Minibinder variants against a bacterial protein-N(pi)-phosphohistidine--D-fructose phosphotransferase

Target sequence: MNILAITACPTGIAHTYMAAEQLERTGKQLGHTIKVETQGAMGLENRLTEEDIAHADALILAADIAVEGRDRFAALTRVVEVPVQAAIRNPAEIFARLEA

Starting binder sequence: SDQVQAAIFRGFMRYFIKYRVKKGLDSKKKLRALGKQVMKEFLEFAYGSENNVSDEFKEKLLSIIDQVIDQVLEEHNN

Predicted structure:
């Protein structure tokens, strides 16, 4: 599947990038195409484009705060929302929920 | 285990540093300072506090930061 993700943590730098790296690595290992936008202490990075969204099959929101620009995804129906910690500790379960 | 945690730390540190370098940050001093901030947050996440790990393990993570910075800068410049 073509999967998009956002990781967003209100405090510090590390959790946002730990989650992003875990989702990217695990998604690729499971045979998905994945792109992760981070919205953390360093600002919004690796922005998901309109083209990315148009071709997406699913969205993972790994966020402990309200995601900036959430209305961009209004047409997507396959969405999983989890705490940042869940994406860090058990990313495979998140992908299993998307595929169910 | 400290060995598993060091491997996890290396992976996401490389992910983090690669993006900084891609965006044009090439100062080892600035990259190291950011890496140290990330290390403190990692230790709080993984161990509850940086005070819950040995000085030897902290030095290992500091060494990983320097190794990752050098590797990423070398790859970027080639």
């Amino acid at each position: 599947m073509n999967i998009l993700a956002i990781t967003a943590c209100p405090t510090g730098i590390a959790h946002t990038y730990m989650a992003a790296e875990q989702l990217e690595r695990t998604g690729k290992q499971l045979g998905h195409t994945i792109k992760v936008e981070t919205q953390g202490a360093m600002g919004l990075e690796n922005r998901l484009t309109e083209e990315d969204i148009a071709h997406a099959d699913a969205l993972i929101l790994a966020a402990d705060i309200a995601v900036e620009g959430r209305d961009r995804f209004a047409a997507l129906t396959r969405v999983v929302e989890v705490p940042v910690q869940a994406a860090i500790r058990n990313p495979a379960e998140i992908f299993a929920r998307l595929e169910a | 285990s400290d060995q598993v945690q060091a491997a996890i730390f290396r992976g996401f540190m490389r992910y983090f540093i690669k993006y900084r370098v891609k965006k044009g940050l090439d100062s080892k001093k600035k990259l190291r300072a950011l890496g140290k901030q990330v290390m403190k947050e990692f230790l709080e996440f993984a161990y509850g506090s940086e005070n819950n790990v040995s000085d030897e393990f902290k030095e290992k993570l500091l060494s990983i930061i320097d190794q990752v910075i050098d590797q990423v800068l070398e790859e970027h410049n080639n």

All structures and effects on binding described here were predicted by computer, and none was measured in a laboratory.

1. Changing binder glutamate 41 to tyrosine was predicted to diminish binding greatly. In the parent, the best design so far, Glu41 of helix 2 lay against target Gly12, Ile13 and Ala14 and hydrogen-bonded to the backbone of Ile13 and Ala14. A carboxylate suits the exposed amide groups at the start of a helix, an arrangement that tyrosine probably could not reproduce. The variant could not be placed reliably on the target and was dropped.

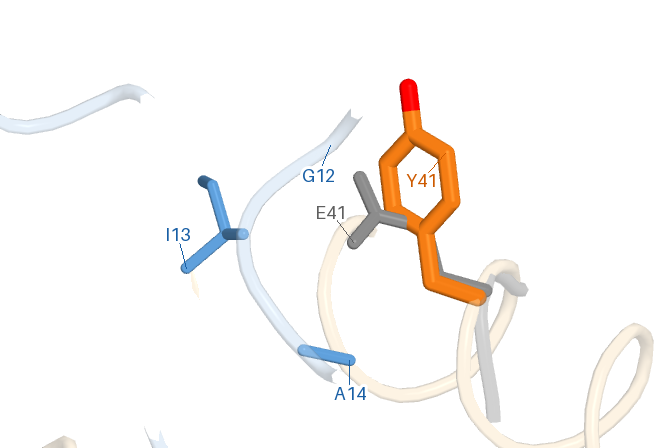
Glutamate 41 (gray) to tyrosine (orange), overlaid on the parent's pose, with target Gly12, Ile13 and Ala14 (blue). These views use one predicted model apiece and draw its polar contacts as dashes; the description keeps to bonds found in a majority of the models.

2. With binder leucine 34 changed to tyrosine, predicted affinity decreased sharply. Leu34, in helix 2, had no persistent contact with the target, and the variant had no dependable binding position, so contacts do not explain the loss. The larger ring may have disturbed nearby packing. Leucine was kept.

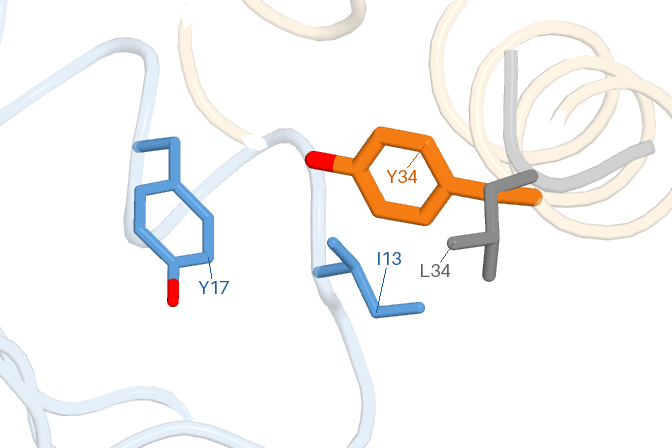
Leucine 34 to tyrosine, with target Ile13 and Tyr17.

3. The substitution of binder arginine 20 to aspartate strongly reduced predicted binding. From helix 1, Arg20 had formed a salt bridge with target Glu45, hydrogen-bonded to target Tyr17 and rested against target Met42. Aspartate is much shorter and would bring a negative charge toward Glu45, which may be why no convincing complex emerged. The parent stayed.

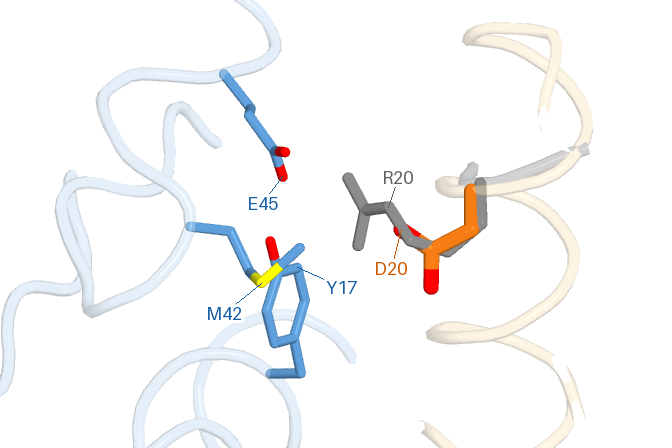
Arginine 20 to aspartate, overlaid on the parent's pose, with target Tyr17, Met42 and Glu45.

4. The variant changing binder arginine 20 to tyrosine underperformed the parent by a wide margin in silico and was set aside. Its placement was too uncertain to assign contacts. Tyrosine can pack and donate a hydrogen bond, but it presumably could not replace the charge pairing with target Glu45.

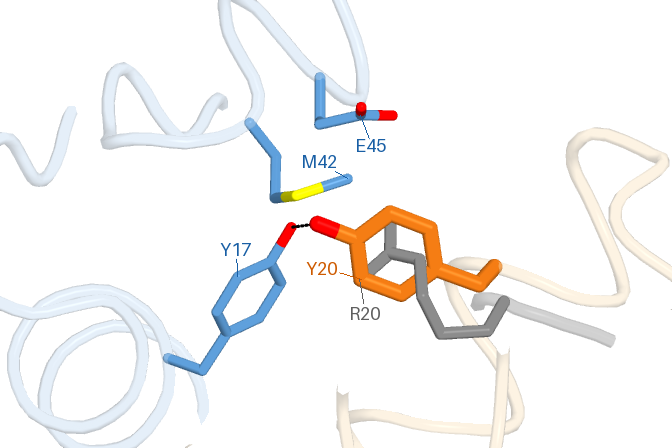
Arginine 20 to tyrosine, with target Tyr17, Met42 and Glu45.

5. Changing binder lysine 22 to glutamine left predicted binding essentially unchanged. Neither side chain at this helix 1 position engaged the target consistently, which suggests that this charge mattered little to the interface. The substitution was not carried forward.

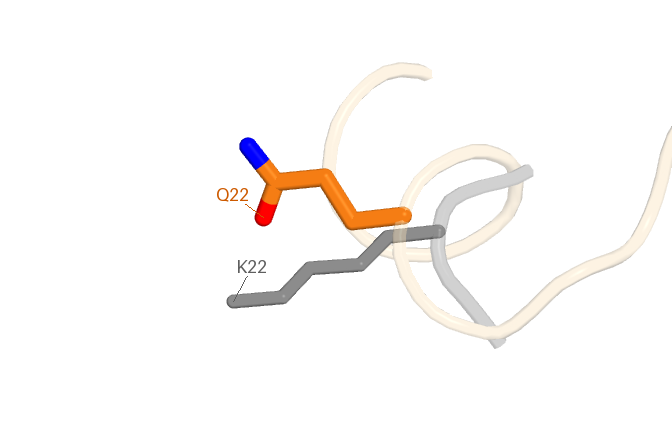
Lysine 22 to glutamine, with no target residue near enough to be drawn.

6. When binder glutamate 41 was changed to phenylalanine, predicted affinity decreased steeply. No trustworthy bound arrangement was found. The phenylalanine side chain has no polar group to take over the hydrogen bonds to the backbone of target Ile13 and Ala14, a likely reason for the loss. Glu41 remained.

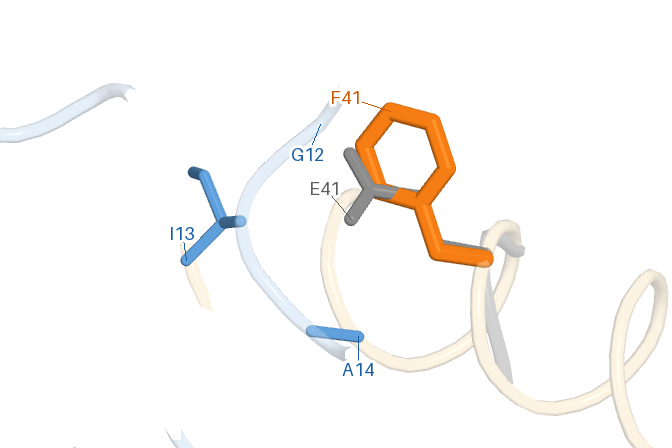
Glutamate 41 to phenylalanine, overlaid on the parent's pose, with target Gly12, Ile13 and Ala14.

7. The substitution of binder valine 38 to lysine was predicted to diminish binding severely. Val38, in helix 2, had nestled against target Ile13 and Ala14, a nonpolar surface suited to a compact hydrophobic residue. A long, charged side chain was probably hard to bury there. The variant had no well-defined position on the target and was discarded.

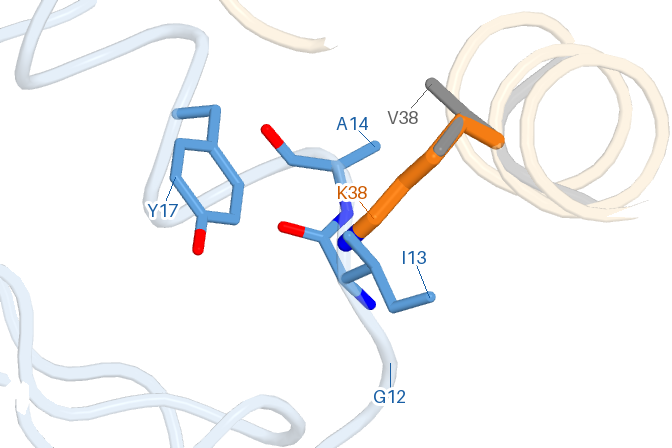
Valine 38 to lysine, overlaid on the parent's pose, with target Gly12, Ile13, Ala14 and Tyr17.

8. With binder arginine 20 changed to methionine, predicted binding was greatly reduced. The modelled complex was unreliable, and the parent was retained. Methionine keeps much of arginine's length and flexibility, so nonpolar contact with target Met42 seemed insufficient without a charged, hydrogen-bonding tip for target Glu45 and Tyr17.

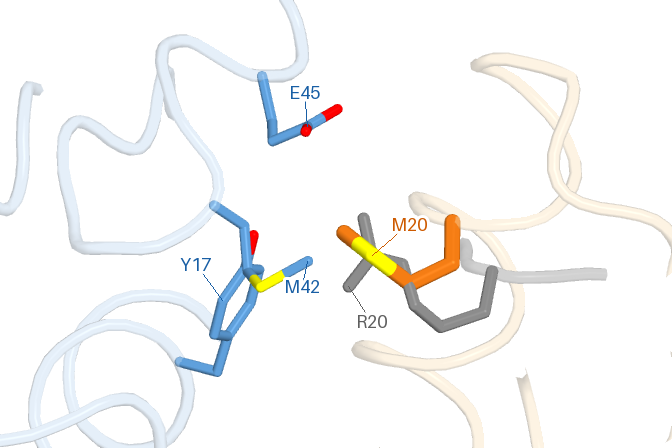
Arginine 20 to methionine, with target Tyr17, Met42 and Glu45.

9. Changing binder phenylalanine 12 to tyrosine was predicted to boost binding. Phe12, in helix 1, had contacted target Ala14, Met18 and Glu21. Tyr12 kept Met18 and Glu21 and exchanged Ala14 for target Gln22, while binder Phe42 lost its contact with Met18. The hydroxyl probably suited the polar edge of this patch while the ring preserved the packing. This variant became the parent.

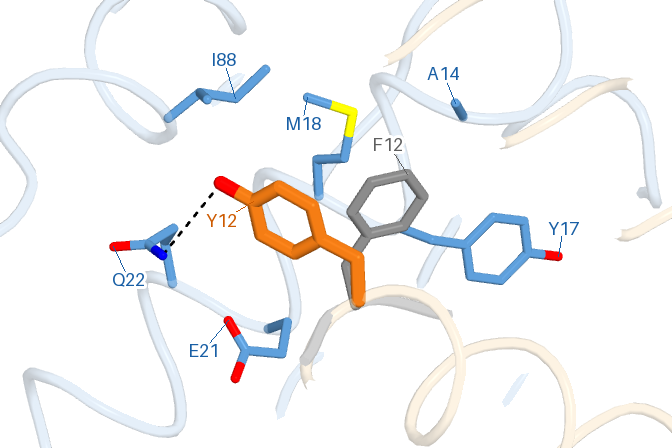
Phenylalanine 12 to tyrosine, with target residues including Ala14, Met18, Glu21 and Gln22.

10. After the substitution of binder aspartate 26 to serine, predicted affinity stayed about the same. This loop position had no lasting target contact in either form. Binder Lys23 came to rest against target Glu45, but without evident benefit, and the parent was kept.

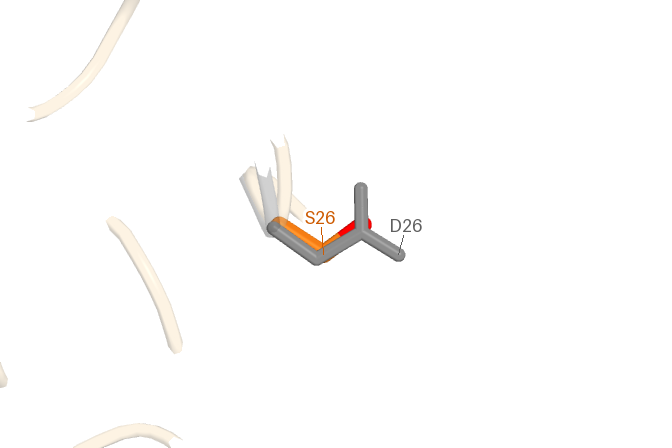
Aspartate 26 to serine, with no target residue near enough to be drawn.

11. The variant changing binder glutamate 41 to isoleucine underperformed heavily in silico and was dropped. Its position on the target was uncertain. Isoleucine is smaller than the aromatic residues tried here, so the shared problem was more likely the loss of the carboxylate's hydrogen bonds to the target backbone than bulk alone.

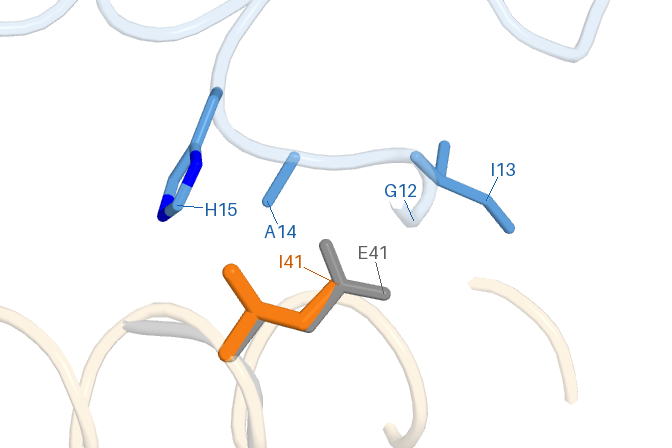
Glutamate 41 to isoleucine, overlaid on the parent's pose, with target Gly12, Ile13, Ala14 and His15.

12. Changing binder phenylalanine 16 to isoleucine reduced predicted binding sharply. Phe16, in helix 1, had spanned target Ile13 and Tyr17, whereas Ile16 reached only Tyr17. Binder Leu34 gained contact with Ile13, but binder Gln37 lost it, and binder Tyr19 no longer lay against target Asn46. Hydrophobicity alone apparently could not replace the ring's breadth, and Phe16 stayed.

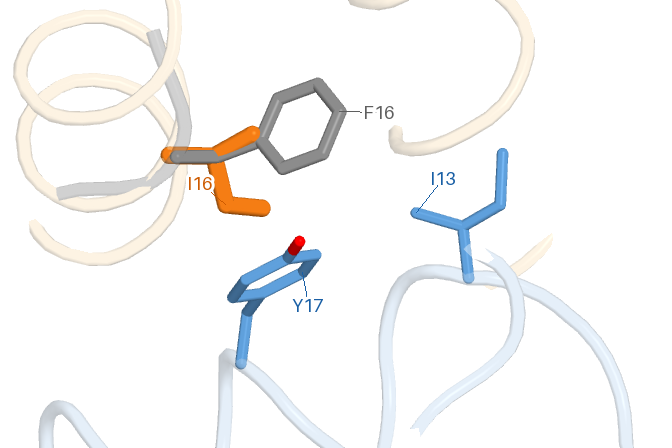
Phenylalanine 16 to isoleucine, with target Ile13 and Tyr17.

13. With binder leucine 34 changed to proline, predicted affinity decreased greatly. Both residues only grazed target Ile13, so direct contacts do not account for the result. Proline may have distorted helix 2, and together with the tyrosine variant this suggests a structural role for Leu34, which was retained.

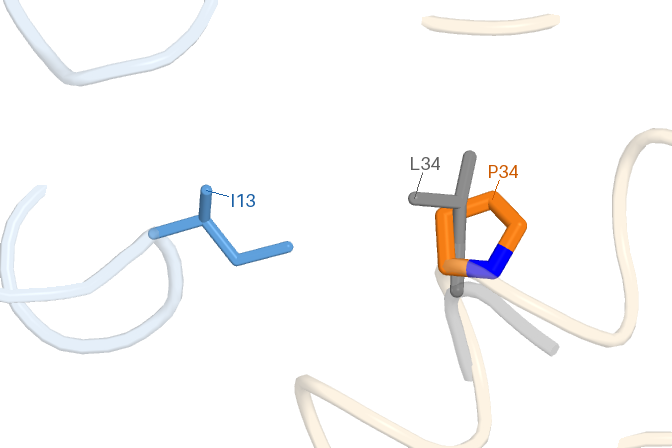
Leucine 34 to proline, with target Ile13.

14. The substitution of binder arginine 20 to asparagine was predicted to diminish binding strongly and was not kept. No credible docking arrangement resulted. Asparagine is polar but short and, like the other replacements here, lacks the positive charge that probably anchored this position to target Glu45.

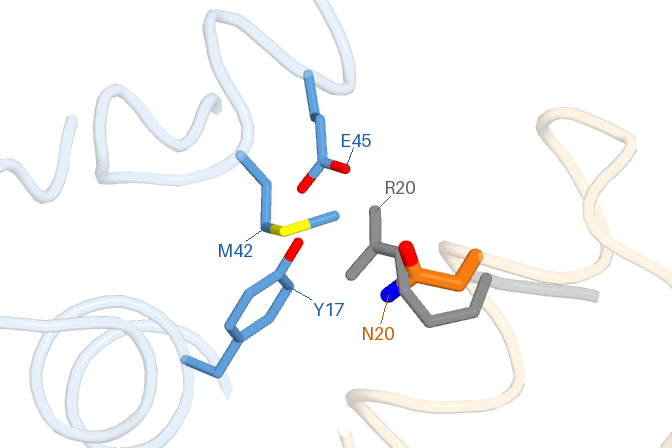
Arginine 20 to asparagine, with target Tyr17, Met42 and Glu45.

15. When binder isoleucine 8 was changed to lysine, predicted binding improved. Neither residue at this helix 1 position made sustained contact with the target. Elsewhere, binder Lys23 settled against target Glu45 and formed a salt bridge with it, while binder Arg20 lost its hydrogen bond to target Tyr17. The benefit may have been indirect, perhaps from added positive charge near an acidic target surface, but the contacts leave the cause open. This variant became the parent.

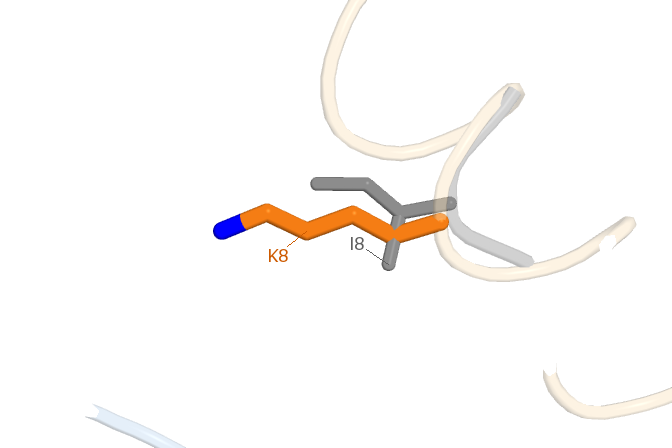
Isoleucine 8 to lysine, with no target residue near enough to be drawn.

16. The variant changing binder tyrosine 19 to alanine outperformed the parent in silico. Tyr19, in helix 1, had leaned on target Asn46 and hydrogen-bonded to it, whereas Ala19 only brushed target Tyr17 and Glu45. Binder Arg20 regained its hydrogen bond to Tyr17, and binder Tyr15 lost one to target Glu24. Removing the ring may have let the neighboring Arg20 seat better, outweighing the lost contacts. Ala19 was carried forward with Lys8 and Tyr12.

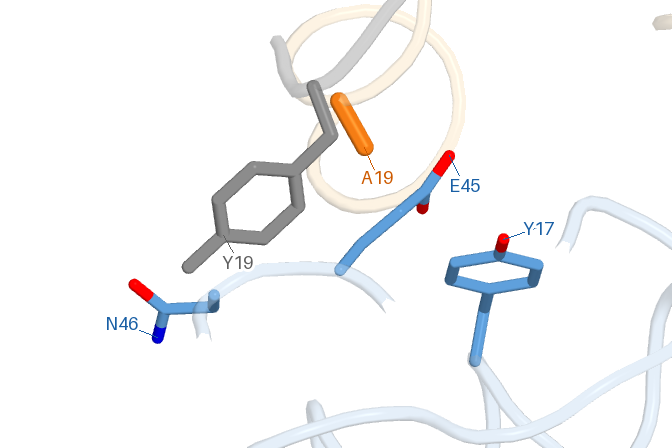
Tyrosine 19 to alanine, with target Tyr17, Glu45 and Asn46.

17. Changing binder glutamate 41 to tyrosine in this new parent greatly reduced predicted binding. Tyr41 touched target Gly12 and Ala14 but lost the backbone hydrogen bonds, and neither it nor binder Gln37 kept contact with target Ile13. The gains in helix 1 apparently could not compensate for the missing carboxylate, and the parent stayed.

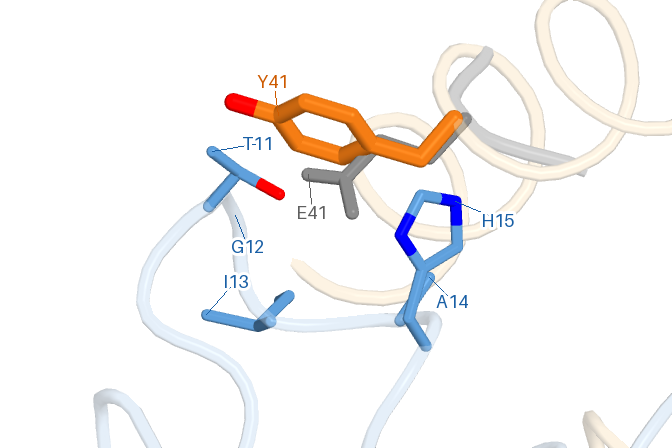
Glutamate 41 to tyrosine, with target Thr11, Gly12, Ile13, Ala14 and His15.

The best design overall was variant 16, which combined isoleucine 8 to lysine, phenylalanine 12 to tyrosine and tyrosine 19 to alanine. It far outperformed the starting design in silico, and its interface was predicted with confidence.

Final binder sequence: SDQVQAAKFRGYMRYFIKARVKKGLDSKKKLRALGKQVMKEFLEFAYGSENNVSDEFKEKLLSIIDQVIDQVLEEHNN

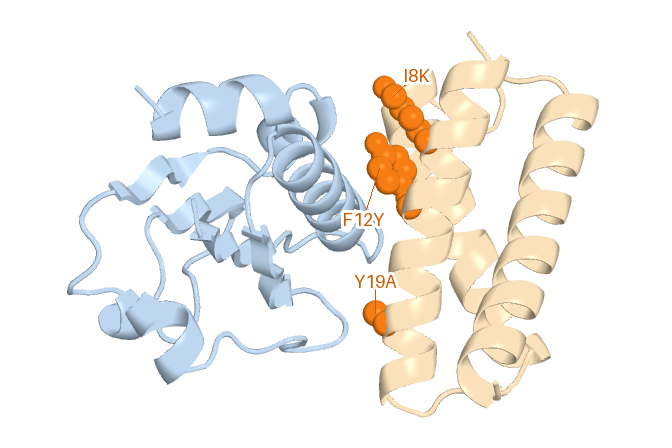
The final complex, with the target in pale blue, the binder in pale orange and the side chains that differ from the start as orange spheres.

Against this target, the predictions favored charged anchors on either side of a hydrophobic patch. Binder Glu41 capped the target backbone at Ile13 and Ala14, and binder Arg20 paired with target Glu45 beside Tyr17 and Met42. Between them, the binder's aromatic Phe16 and compact Val38 covered target Ile13. Tyrosine was preferred to phenylalanine at binder position 12, and in the final model it hydrogen-bonded to target Gln22. Alanine was preferred to tyrosine at binder position 19, and lysine to isoleucine at position 8. Binder Tyr15 lay along the target helix from Tyr17 to Glu24, and binder Phe45 met target His15, Met18, Gln85, Ile88 and Arg89, although neither position was varied.

The predictions argued against aromatic or aliphatic residues at binder position 41, neutral or acidic ones at 20, lysine at 38, isoleucine at 16, and tyrosine or proline at 34, even though that position had little direct contact with the target.